CutA is a divalent-cation tolerance protein, here from a Gemmatimonadota bacterium. The target sequence was: MNEPNGAGFAEAGLIFVITTLADAAAGERLVHTLLDDGLIACGNLLPGMTSIYRWKGSIERADEVMVILKTRSSLADPLFSRIAELHPYEVPELVALPVAKVSHAYSAWVRQETNEVSS

The starting design was a 70-residue minibinder: MVKIVQENKRQILLKIGDGIYLFVPKDKLTEENVRERLQRLKKHYNLTEEEVEEYVKEVMEVLKEWLKSQ

The site on CutA comprised helical residues at Asp36–Asp37 and within Asp77–Leu86, together with Leu39, the loop from His87 to Leu94 and the tail from Asn115 to Ser119. The binder met it with three strands and its first helix. All structures and changes in binding described here were computed, not measured.

## Mutant 1

The Arg10→Pro, Arg37→Glu mutant was predicted to perform far worse against CutA than the starting design. It could not be placed reliably on the target. Arg10 had hydrogen-bonded to the backbone of target Asp36, and Arg37 had formed a salt bridge with target Glu85, which a glutamate might instead repel.

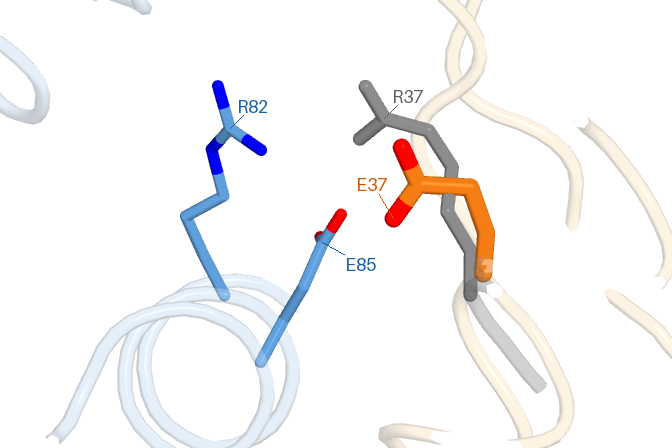
Arg37→Glu beside target Arg82 and Glu85, with the old side chain gray, the new one orange and target residues blue. Only one of the repeated predictions is pictured each time, with dashes for its possible hydrogen bonds; some don't hold up in repeat predictions, and the text doesn't count them.

## Mutant 2

Carrying Ile4→Thr, Val5→Ala and Tyr45→His, the binder was expected to attach less firmly than the starting design. Position 4 had little contact to lose. Ala5 kept the backbone hydrogen bonds to target Ser118 but lost valine's packing against the tail, and His45 still hydrogen-bonded to target Ser81 without packing against it.

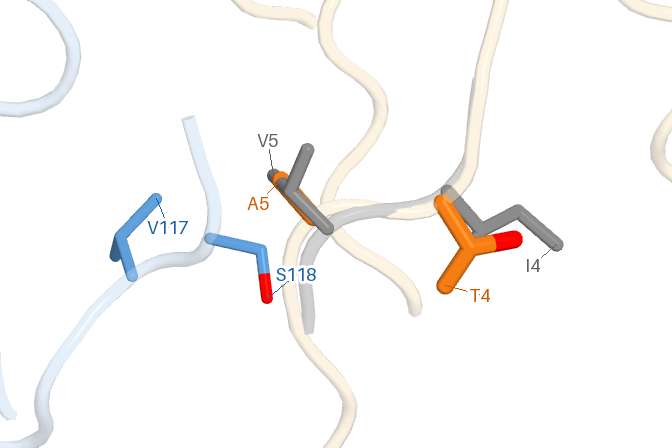
Val5→Ala and Ile4→Thr with target Val117 and Ser118.

## Mutant 3

Val5→Ala and Phe23→Leu left the modelled interaction essentially undisturbed, and the starting design was retained. Ala5 only grazed the tail, while position 23 kept target Leu39 and exchanged target Arg82 for Asp37. New packing, including binder Leu13 against target Pro78, may have offset the losses.

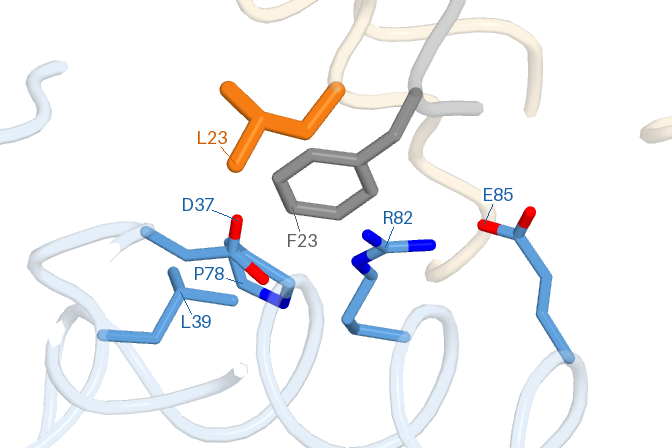
Phe23→Leu with target Asp37, Leu39, Pro78, Arg82 and Glu85.

## Mutant 4

The Arg37→Val, Lys43→Arg mutant was predicted to outperform the starting design and became the best design so far. Val37 packed against target Glu85 and removed a positive charge from beside target Arg82; Arg43 still lay against target Glu90. Salt bridges to both glutamates were lost, so better packing or reduced repulsion may have outweighed them.

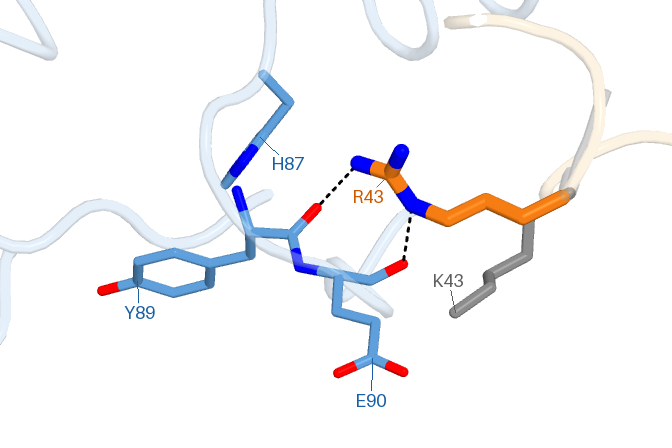
Lys43→Arg with target His87, Tyr89 and Glu90.

## Mutant 5

With Gln11→Leu, Leu13→Met and Tyr45→Trp, the binder was expected to hold less firmly than the best design so far. Met13 and Trp45 added packing against target Pro78 and Ala84, respectively, but hydrogen bonds from Gln11 to target Asp37 and from Tyr45 to target Ser81 disappeared. Nonpolar contact apparently did not compensate.

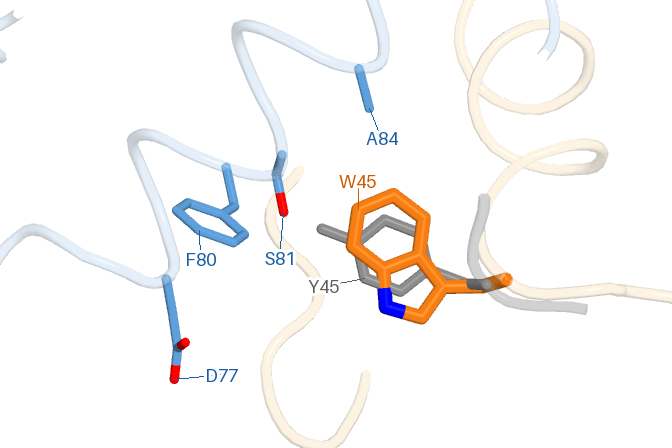
Tyr45→Trp with target Asp77, Phe80, Ser81 and Ala84.

## Mutant 6

Lys3→Arg, Leu13→Ile and Gly19→Glu reinforced the computed interaction and were carried forward. Ile13 preserved packing against target Val117, which binder Tyr21 now also reached. However, Arg3 lost the hydrogen bond to target Ser119 in this model, and Glu19 approached the like-charged target Asp77, so the contacts explained the gain poorly.

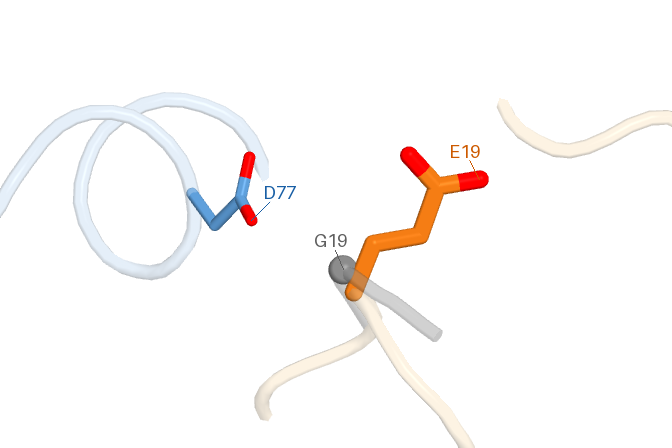
Gly19→Glu with target Asp77.

## Mutant 7

The Gly17→Ser, His44→Val, Asn46→Gly mutant performed better in prediction than the best design so far and replaced it. Val44 packed against target Pro92 as well as Ala84, suggesting that a compact hydrophobic side chain suited this nonpolar patch. Binder loop positions 17 and 46 made no stable contact before or after. Elsewhere, binder Arg10 gained a salt bridge with target Asp37, and binder Arg40 hydrogen-bonded to the target backbone at Glu85 and His87.

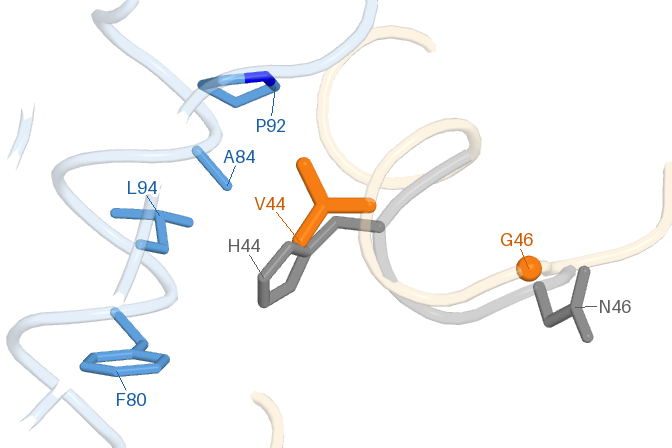
His44→Val and Asn46→Gly with target Phe80, Ala84, Pro92 and Leu94.

## Mutant 8

Bearing Gln6→Asn and Ile20→Thr, the binder was predicted to attach far less firmly than the best design so far. Asn6 retained the hydrogen bond to the backbone of target Glu116, and position 20 still only brushed target Ser81. The contacts did not account for the decline.

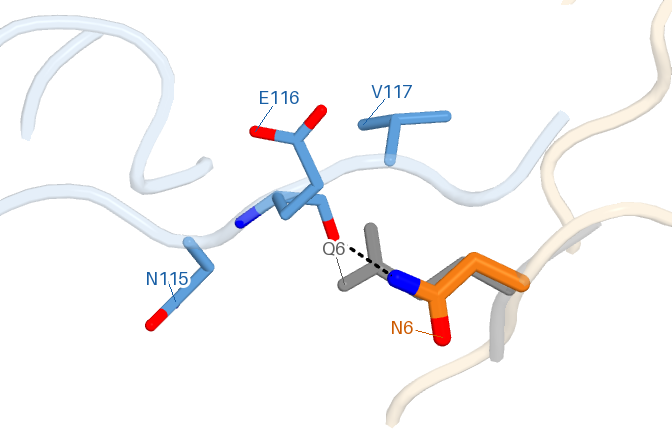
Gln6→Asn with target Asn115, Glu116 and Val117.

## Mutant 9

Val5→Thr, Gln6→His and Phe23→Glu severely undermined the modelled interaction, leaving no dependable bound arrangement. Val5 and Gln6 had engaged the target's tail, while Phe23 had covered target Leu39, Pro78 and Arg82. A carboxylate was probably ill suited to that partly hydrophobic surface.

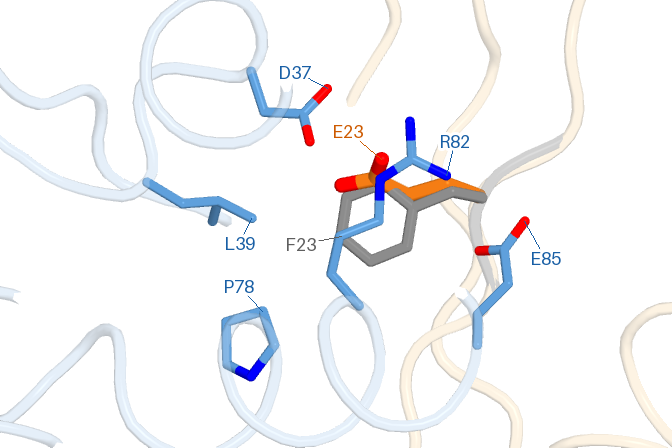
Phe23→Glu, overlaid on the earlier design's pose, with target Asp37, Leu39, Pro78, Arg82 and Glu85.

## Mutant 10

The Arg10→Asn, Glu19→Asp, Leu41→Ile mutant was predicted to fare worse than the best design so far. Asn10 lost the salt bridge with target Asp37, and Ile41 kept target Ala84 and Glu85 but lost Ser81; position 19 remained peripheral. Binder Arg40 and Arg43 also gave up hydrogen bonds to the target backbone.

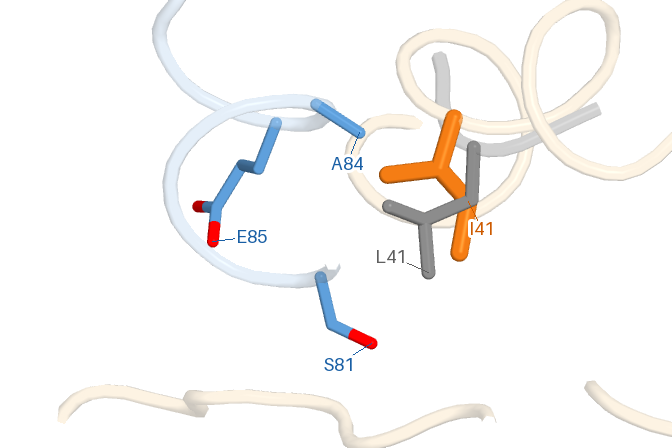
Leu41→Ile with target Ser81, Ala84 and Glu85.

## Mutant 11

Carrying Arg3→Tyr and Tyr21→Glu, the binder was expected to attach far less firmly, and its placement was uncertain. In the best design so far, Arg3 hydrogen-bonded to the backbone of target Ser119, and Tyr21 spanned target Asp77, Pro78 and Val117. Glutamate would remove that aromatic surface and might repel Asp77.

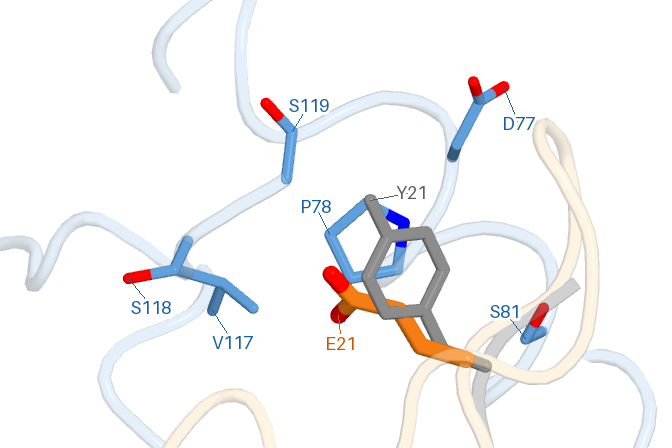
Tyr21→Glu, overlaid on the earlier design's pose, with target Asp77, Pro78, Ser81 and Val117–Ser119.

## Mutant 12

Lys15→Tyr and Glu19→Asp greatly weakened the computed interaction. Tyr15 lost lysine's packing against target Ser119. Asp19 gained a backbone hydrogen bond to target Ser81 but pressed against target Asp77, a probable source of repulsion. The Arg10 salt bridge and Arg40 hydrogen bonds acquired by the binder in mutant 7 also vanished.

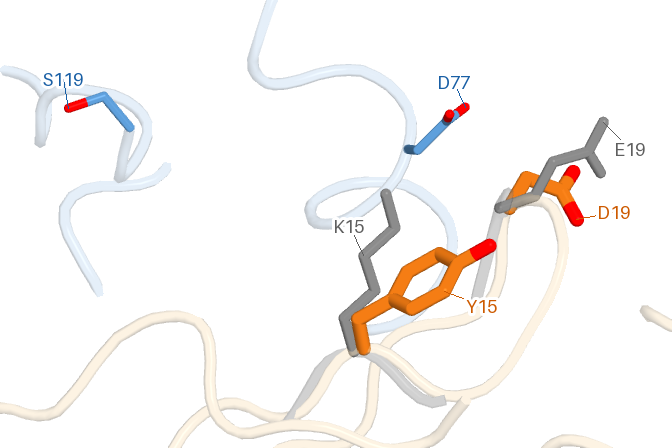
Glu19→Asp and Lys15→Tyr with target Asp77 and Ser119.

## Mutant 13

The Ile13→Arg, Ile20→Met, Val44→Ile mutant was predicted to perform far worse than the best design so far. No reliable complex emerged. Ile20 had been marginal, but Arg13 may have disrupted hydrophobic packing on target Val117, and Ile44 may have fitted target Ala84 and Pro92 less well than valine.

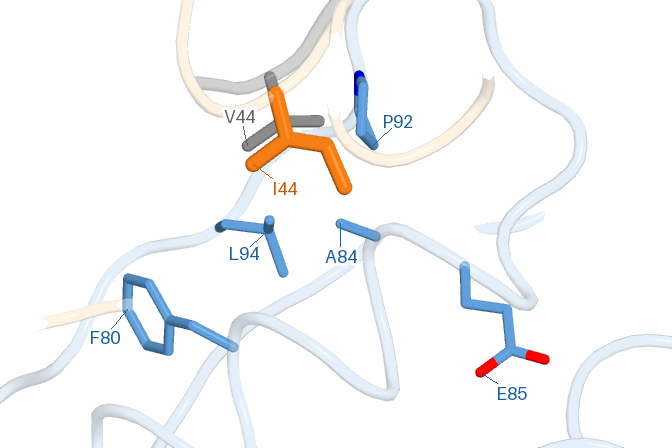
Val44→Ile, overlaid on the earlier design's pose, with target Phe80, Ala84, Glu85, Pro92 and Leu94.

## Mutant 14

With Phe23→Pro, Val37→Ile and Val44→Asn, the binder was expected to hold far less firmly, and its orientation was unresolved. All three original residues had packed against CutA. Proline may have distorted the binder's third strand, while asparagine would bring a polar group to target Ala84 and Pro92.

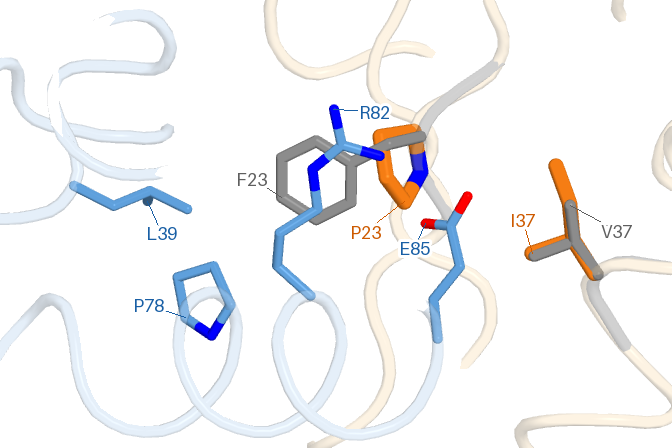
Phe23→Pro and Val37→Ile, overlaid on the earlier design's pose, with target Leu39, Pro78, Arg82 and Glu85.

## Mutant 15

Gln11→Phe, Glu36→Asp and Val37→Tyr strongly undermined the predicted interaction. Phe11 lay against target Arg82 but could not reproduce glutamine's hydrogen bonds to target Asp37 and Arg82. Tyr37 lost valine's packing against target Glu85, and binder position 36 remained outside the interface.

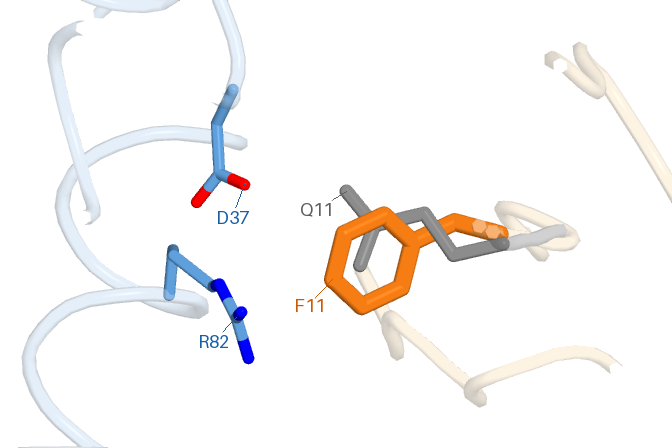
Gln11→Phe with target Asp37 and Arg82.

## Mutant 16

The Phe23→Ala, Val44→Arg, Tyr45→Phe mutant fared far worse in prediction than the best design so far. Its position on CutA could not be established. Alanine would forfeit most of the packing at position 23, arginine would bring charge to target Ala84 and Pro92, and phenylalanine lacked the hydroxyl for hydrogen bonding to target Ser81.

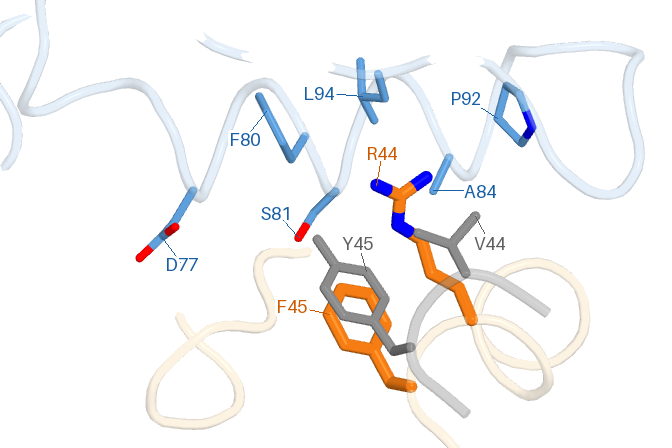
Val44→Arg and Tyr45→Phe, overlaid on the earlier design's pose, with target Asp77, Phe80, Ser81, Ala84, Pro92 and Leu94.

## The resulting design and its interface

Mutant 7 was the best design overall, with predicted binding far better than that of the start. It combined Lys3→Arg, Leu13→Ile, Gly17→Ser, Gly19→Glu, Arg37→Val, Lys43→Arg, His44→Val and Asn46→Gly, and its interface was modelled with confidence.

Its sequence was: MVRIVQENKRQIILKISDEIYLFVPKDKLTEENVREVLQRLKRVYGLTEEEVEEYVKEVMEVLKEWLKSQ

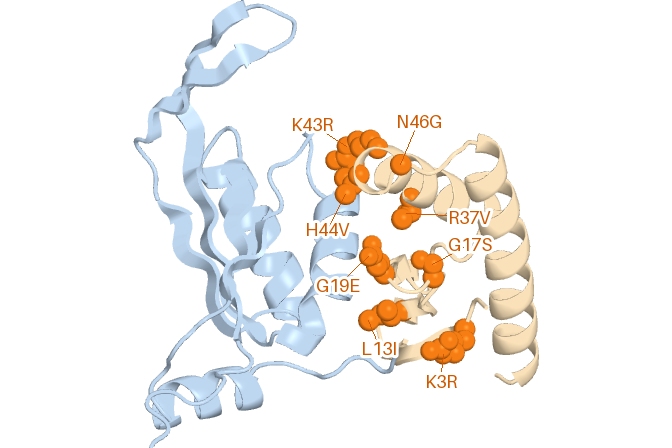
The final complex, with the target pale blue, the binder pale orange and side chains differing from the start shown as orange spheres.

Because mutations were always combined, preferences at individual positions remained inferences. On the binder's strands, the predictions favored hydrophobic Val5 and Ile13 against target Val117, aromatic Tyr21 over target Pro78, and Phe23, or possibly leucine, against target Leu39. Polar partners were favored opposite target Asp37, where binder Arg10 supplied charge and Gln11 hydrogen bonding.

On the binder's helix, they favored aliphatic Val37, Leu41 and Val44 across target Ser81, Ala84, Glu85 and Pro92, with binder Arg40 and Arg43 hydrogen-bonding to the target backbone and Tyr45 to target Ser81. They disfavored designs that put charge at packing positions 13, 21, 23 or 44, introduced proline at 10 or 23, or replaced Gln11 or Tyr45 with more hydrophobic side chains.